# Designing a minibinder against ribosome hibernation promoting factor

A tyrosine, with a broad ring for packing and a hydroxyl for hydrogen bonding, stands out on one helix of bacterial ribosome hibernation promoting factor. This protein was the target for a helical minibinder of 83 residues.

Target sequence: MVQSRVVNLNITFRNTESTEAIKTYAQEKISNCLKKYIHHDVEVYLVLLIEKNRHIADISFHVDGADFTCKEESENLYASIDKLVSALGNQMRKHKEKLTSHHAQR

Starting binder: SNEGVKFLMELYEERGKDDLPGLEEIHRMAVEDRAYYKRLLARKRKEGASEEEIAEAEEAVKEQEELVAFLAEQVEKLKAAQQ

A model of the two together, with the target as the first chain:
């Protein structure tokens, strides 16, 4: 197993057990999302938590002078990771578009 | 829907059809996930989740059972093909 030099994902499980499938899923989905926007080493922190029927995925990291946080919940941890990745991708895309628009002559 | 089942099927399609150690690993992950979903269902029943939530959890367990059975069958087929 090789840690990605672009994204170092630190996963914490609260009030639930980890499985290799869930860890692998989170690593692949989050890394694939972030590698489109981040091209250097970054520490990323993911908390996977169950409170009764709420399955929460909560991510945070700091990169290029900006803080990014995103929190989503769903009926299971896989679904929560999916929602998190979708929302995070939208945040990163909007951030990139803002930087590109600012640098463009507009 | 069961995103875990979809994920493990994708791994199977990508690398499970002709690599026995890889297929056995995917099967082991499915067995572990089945146990996880069964514990989640038991937790929902103990905590008094709604009938709809319990039915959804029961369906997730059923999908995991079907996946485990499918992968076990693929393991046996691949072993036979390598004899």
């Amino acid at each position: 197993m090789v840690q990605s030099r672009v994204v170092n994902l630190n996963i914490t499980f609260r009030n639930t057990e980890s499985t290799e499938a869930i860890k692998t899923y989170a690593q692949e989905k989050i890394s694939n999302c972030l590698k489109k926007y981040i091209h250097h080493d970054v520490e990323v922190y993911l908390v996977l938590l169950i409170e009764k029927n709420r399955h929460i995925a909560d991510i945070s990291f700091h990169v290029d002078g900006a803080d990014f946080t995103c929190k989503e919940e769903s009926e299971n941890l896989y679904a929560s990771i999916d929602k998190l990745v979708s929302a995070l991708g939208n945040q990163m895309r909007k951030h990139k578009e803002k930087l590109t628009s600012h640098h463009a002559q507009r | 829907s069961n995103e875990g089942v979809k994920f493990l099927m994708e791994l199977y399609e990508e690398r499970g059809k002709d690599d026995l150690p890889g297929l056995e690993e995917i099967h082991r992950m499915a067995v572990e996930d089945r146990a996880y979903y069964k514990r989640l269902l038991a937790r929902k029943r103990k905590e008094g989740a709604s009938e709809e939530e319990i039915a959804e959890a029961e369906e997730a367990v059923k999908e995991q059972e079907e996946l485990v059975a499918f992968l076990a069958e693929q393991v046996e087929k691949l072993k036979a093909a390598q004899q």

All structures and binding effects here were computed rather than measured, and they may be mistaken.

In the starting model, that tyrosine, target Y78, met binder E3 and D33. Binder F7 lay against target T24, Y25 and E28, while the binder's second helix ran past target E17, T19, E20 and A21. Each candidate was built from and compared with the baseline, the best design up to that point.

## E to P at position 53

This mutation in the binder's third helix was predicted to boost binding. Binder E53 had touched and hydrogen-bonded to target N53, whereas proline made no lasting contact, so the contacts did not explain the gain. The candidate became the baseline.

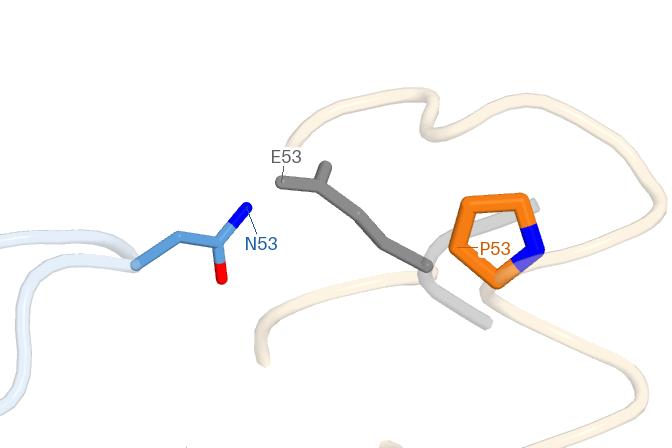
E to P at position 53 near target N53, with the old side chain gray, the new one orange and target residues blue. The close-ups each come from a single predicted structure, whose polar contacts are dashed; the description keeps to bonds found in a majority of the models.

## E to W at position 25, M to L at position 29

Together, these second-helix mutations were predicted to bind much more weakly. Tryptophan only grazed target E20 and T24, and leucine kept methionine's contacts with target E20 and A21. Binder L8 lost touch with target A21, and binder D33 lost its hydrogen bond to target T19. The baseline stayed.

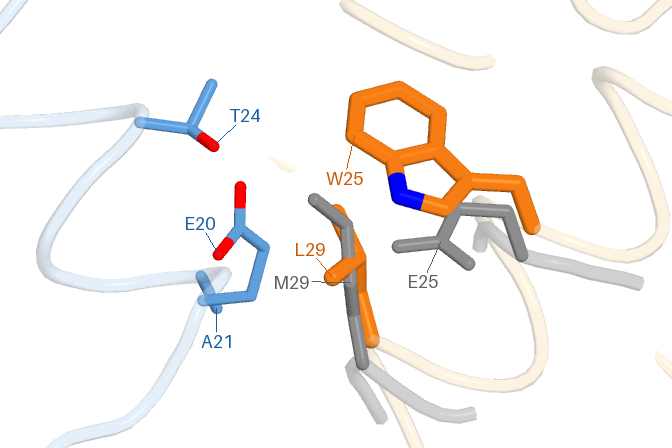
E to W at position 25 and M to L at position 29, with target E20, A21 and T24.

## L to W at position 8, M to K at position 29, Y to Q at position 37, L to I at position 40

The candidate came out far behind in the prediction and was dropped. Binder W8 and I40 kept the old contacts with target A21 and H55, respectively, and position 37 still only brushed target Y78. Binder K29 traded target E20 for a hydrogen bond to T24, while binder E32 and D33 lost their contacts with target T19. No one mutation could be blamed.

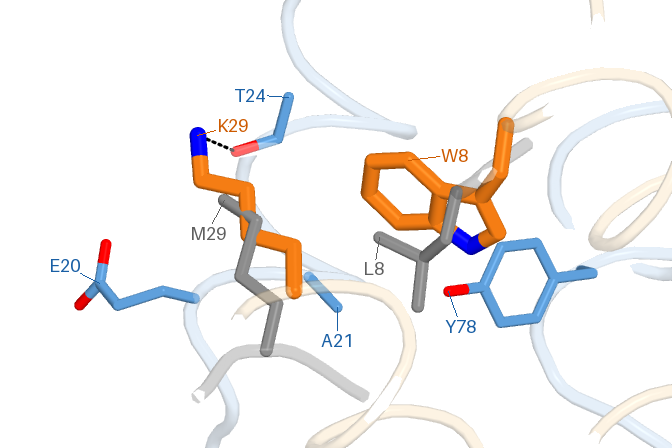
L to W at position 8 and M to K at position 29, with target E20, A21, T24 and Y78.

## G to A at position 4, D to N at position 33

Predicted binding was essentially unchanged. Alanine's methyl group, on the first helix, rested on target Y78, which glycine had hardly reached. Binder N33 kept aspartate's hydrogen bond to target Y78 but lost the one to T19. Gain and loss may have cancelled, and neither mutation was kept.

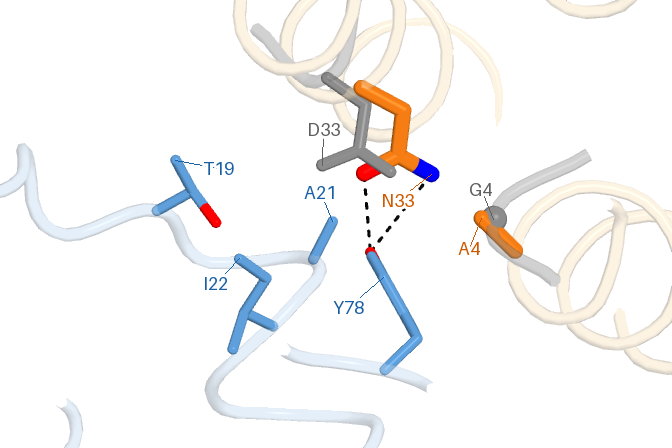
G to A at position 4 and D to N at position 33, with target T19, A21, I22 and Y78.

## E to R at position 3, F to R at position 7, E to L at position 47, E to S at position 56

These mutations were predicted to diminish binding sharply and were discarded. No reliable complex emerged. Binder E3 had touched target Y78, E47 had touched target K52, and E56 had sat near the similarly charged target E75. Replacing the well-packed ring of binder F7 with a charged chain was a plausible cause, though not an isolated one.

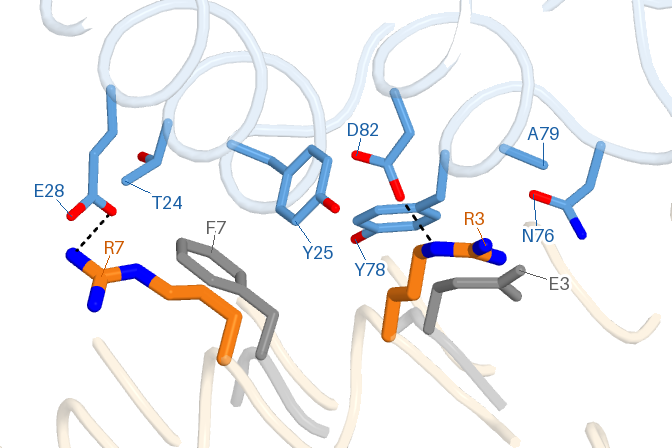
E to R at position 3 and F to R at position 7, with target residues including T24, Y25, E28 and Y78.

## E to W at position 25

Alone, this mutation left the candidate far behind in the prediction. Glutamate had skimmed target E20, and tryptophan merely skimmed T24. The large ring apparently found no snug seat, though such faint contacts hardly explained the size of the loss. The baseline was retained.

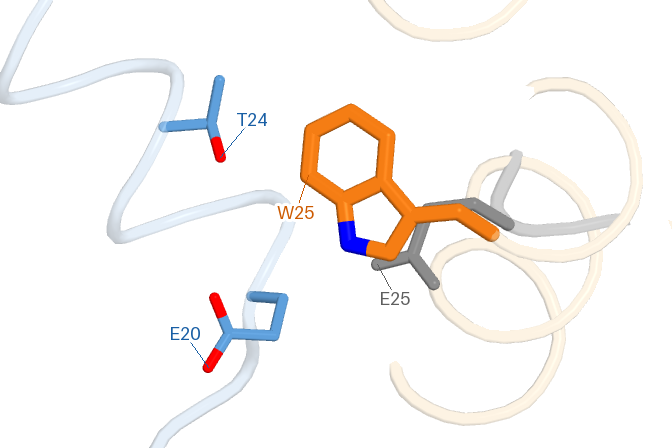
E to W at position 25, with target E20 and T24.

## F to M at position 7, R to I at position 39

Much weaker binding was predicted for this pair, which was set aside. The binder could not be placed with confidence. It had given up both the aromatic ring against target T24, Y25 and E28 and the positive charge that formed a salt bridge with target E17. Either loss could have mattered.

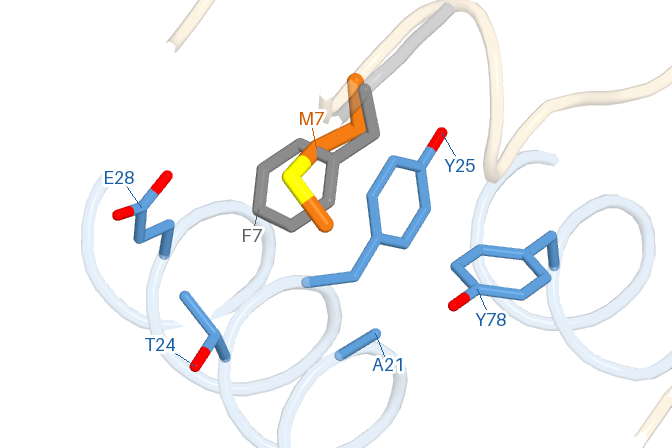
F to M at position 7, with target A21, T24, Y25, E28 and Y78.

## M to V at position 29, L to F at position 40, E to A at position 51, Q to N at position 64

This candidate was also predicted to bind far more weakly, and the baseline stood. Its placement was uncertain. Binder E51 and Q64 had made no stable target contacts, so suspicion fell on the shorter valine facing target E20 and A21, or the bulkier phenylalanine facing target H55.

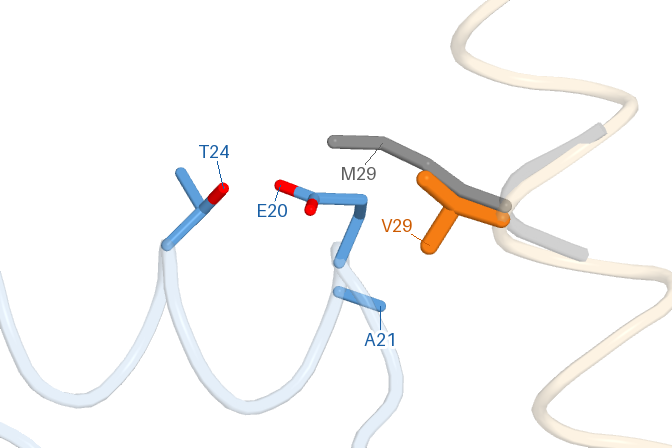
M to V at position 29, laid onto the baseline pose, with target E20, A21 and T24.

## E to W at position 3, E to W at position 32, Y to D at position 37, L to F at position 40

The prediction put this set far behind, and it was not kept. No dependable pose was found. Three side chains had grown, near target Y78, T19 and H55, and a charge had replaced a ring beside Y78. Crowding was possible, as was the loss of binder E32's hydrogen bond to the backbone of target E20.

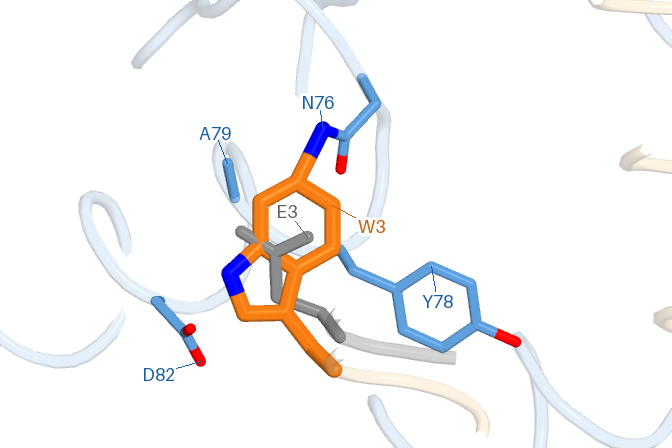
E to W at position 3, with target N76, Y78, A79 and D82.

## E to L at position 32

This single mutation was predicted to diminish binding greatly, leaving the baseline in place. Binder E32 had lain against target T19 while hydrogen-bonding to the backbone of E20. With leucine, no trustworthy pose remained. Neither leucine nor tryptophan can accept a hydrogen bond with its side chain, which suggested that this spot needed a polar partner.

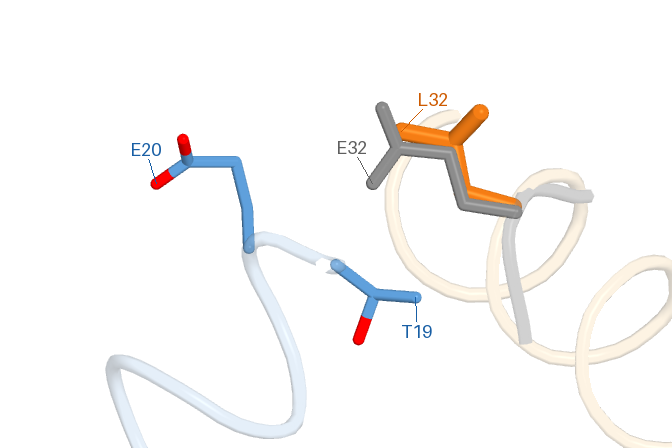
E to L at position 32, with target T19 and E20.

## M to T at position 29

Threonine came out far behind in the prediction and was rejected. The binder adopted a different pose, with position 29 against target D64, G65 and L99 instead of E20 and A21. A short, branched side chain may have been unable to hold the original site.

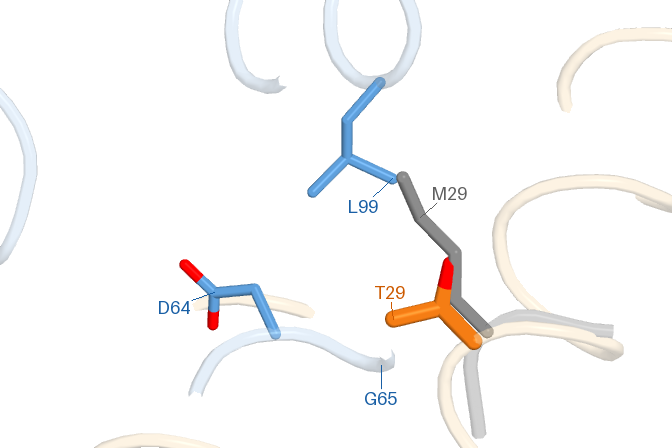
M to T at position 29, with the old binder laid onto the new pose near target D64, G65 and L99.

## M to L at position 29

Even this conservative mutation was predicted to bind much more weakly, so methionine stayed. No convincing complex was modelled. In this baseline, methionine's flexible chain may have fitted target E20 and A21 more easily than branched leucine did.

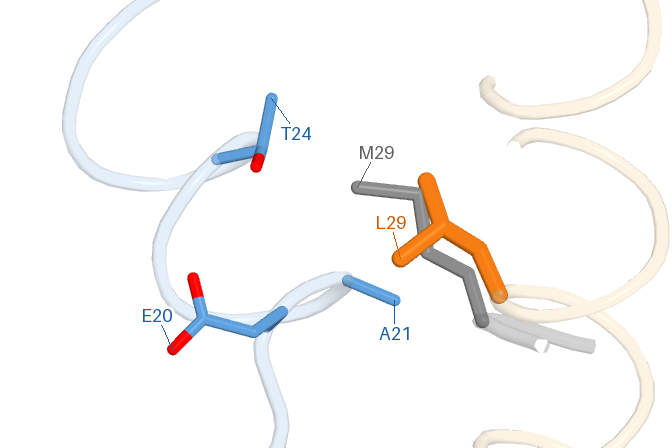
M to L at position 29, with target E20, A21 and T24.

## R to Y at position 39

Predicted binding fell steeply, and the mutation was dropped. Tyrosine, like isoleucine earlier, could not reproduce the salt bridge to target E17, and the pose became unreliable. The positive charge therefore seemed important.

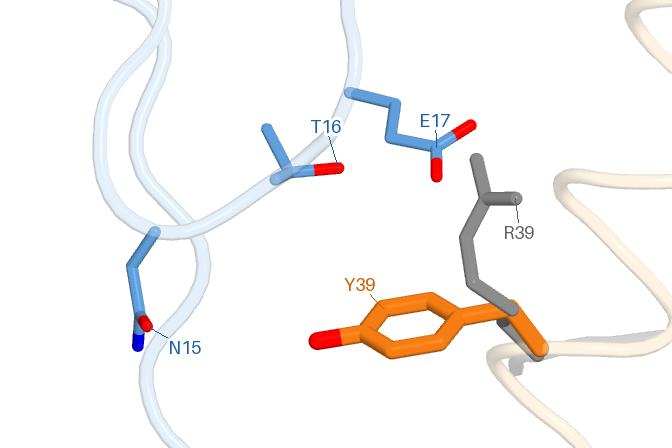
R to Y at position 39, with target N15, T16 and E17.

## L to K at position 8

This first-helix mutation was predicted to diminish binding severely and went no further. Leucine had rested on target A21, and with lysine the binder had no well-defined placement. A charge probably suited this nonpolar contact poorly, or disturbed the binder's own packing.

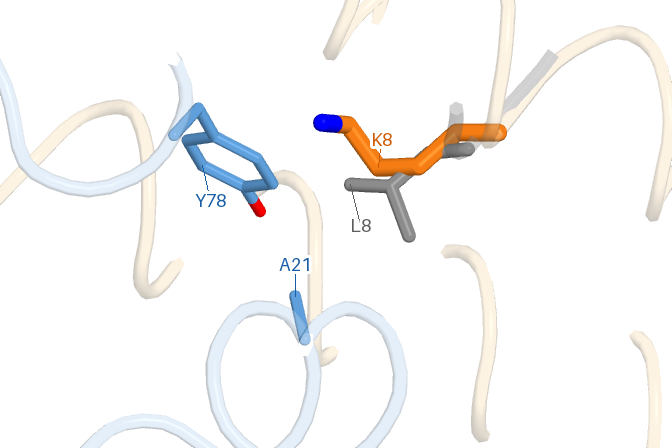
L to K at position 8, laid onto the baseline pose, with target A21 and Y78.

## G to Y at position 4, Y to E at position 36

The pair finished far behind in the prediction and was discarded. No credible pose resulted. Binder Y36 had nestled against target I22 and L77 and hydrogen-bonded to the L77 backbone, a role ill suited to glutamate. The new ring at position 4 might also have crowded target Y78.

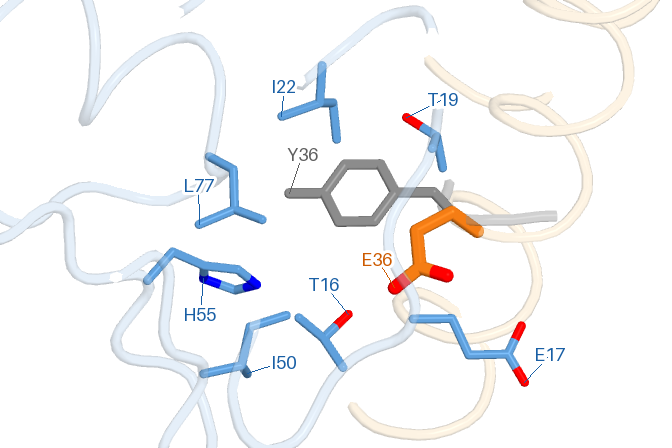
Y to E at position 36, laid onto the baseline pose, with target residues including I22 and L77.

## G to A at position 4, E to W at position 25

This candidate was predicted to bind more tightly and became the baseline. Binder A4 and Y36 both settled against target Y78, and binder W25 now lay on target E20 and T24. Binder E32 gained a hydrogen bond to the backbone of target A21, although binder E3, L8 and D33 each lost a contact. Since tryptophan alone had fared badly, alanine made the difference, perhaps by shifting the binder enough to seat the ring.

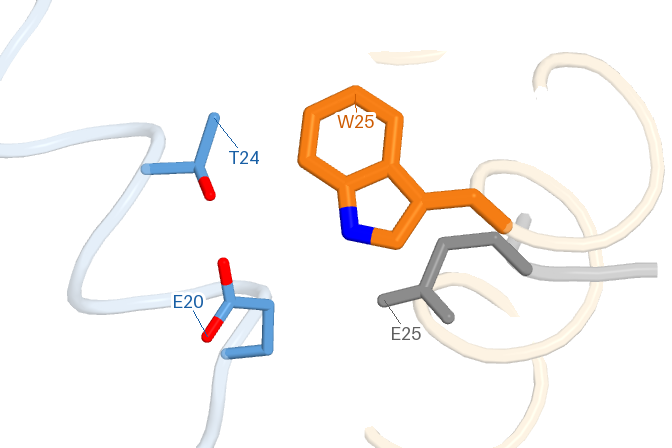
E to W at position 25, with target E20 and T24.

## P to A at position 21, M to L at position 29, A to G at position 35, Q to F at position 64

These mutations came out ahead in the prediction, and all were carried forward. Binder L29 matched methionine's contacts with target E20, A21 and T24, while the other three positions had no lasting target contact before or after. Binder K44 gained a salt bridge and a backbone hydrogen bond with target E75, and binder E3 no longer sat near the like charge of target D82. No single mutation could be credited, but leucine was evidently tolerated in these new surroundings.

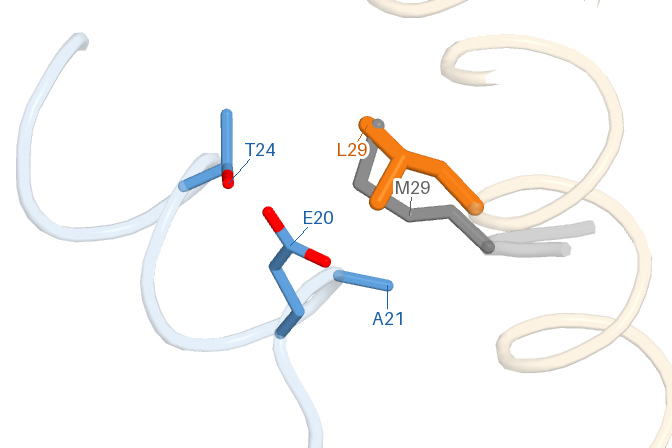
M to L at position 29, with target E20, A21 and T24.

## F to I at position 7

Isoleucine was predicted to bind far more weakly and was not adopted. The pose became uncertain without the ring against target T24, Y25 and E28. Together with the arginine and methionine candidates, this suggested that the patch needed a broad aromatic surface.

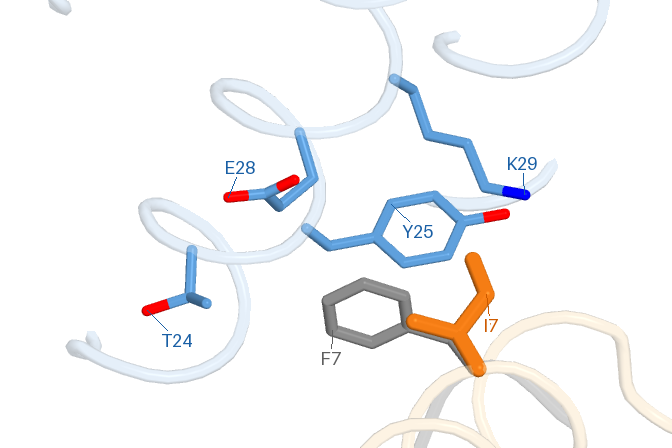
F to I at position 7, laid onto the baseline pose, with target T24, Y25, E28 and K29.

## What the target wants from a binder

The best design carried A4, A21, W25, L29, G35, P53 and F64. It was predicted to bind far more tightly than the starting binder, with a confidently modelled interface.

Final binder: SNEAVKFLMELYEERGKDDLAGLEWIHRLAVEDRGYYKRLLARKRKEGASEEPIAEAEEAVKEFEELVAFLAEQVEKLKAAQQ

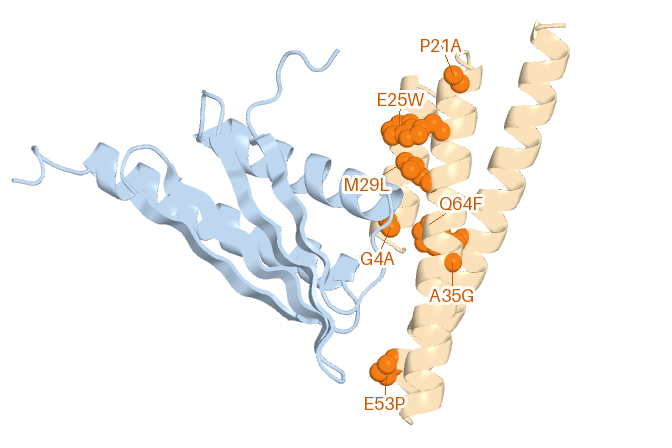
The final complex, with the target pale blue, the binder pale orange and side chains changed from the start as orange spheres.

The predictions favored an aromatic ring at binder position 7 against target T24, Y25 and E28, a hydrogen-bond acceptor at 32 for the backbone of target E20 and A21, and a positive charge at 39 for target E17. Around target Y78, the favored arrangement had a small alanine at 4, a hydrogen-bonding side chain at 33 and tyrosines at 36 and 37, though neither tyrosine was tested alone. Binder K44 added a charge pair with target E75.

Other preferences depended on context. Tryptophan at 25 was favored only alongside alanine at 4. Position 29 suited a fairly long nonpolar side chain over target E20, A21 and T24, with leucine succeeding only among the later mutations. The predictions argued against removing the ring at 7, adding a charge at 8, shortening 29, making 32 nonpolar or neutralizing 39.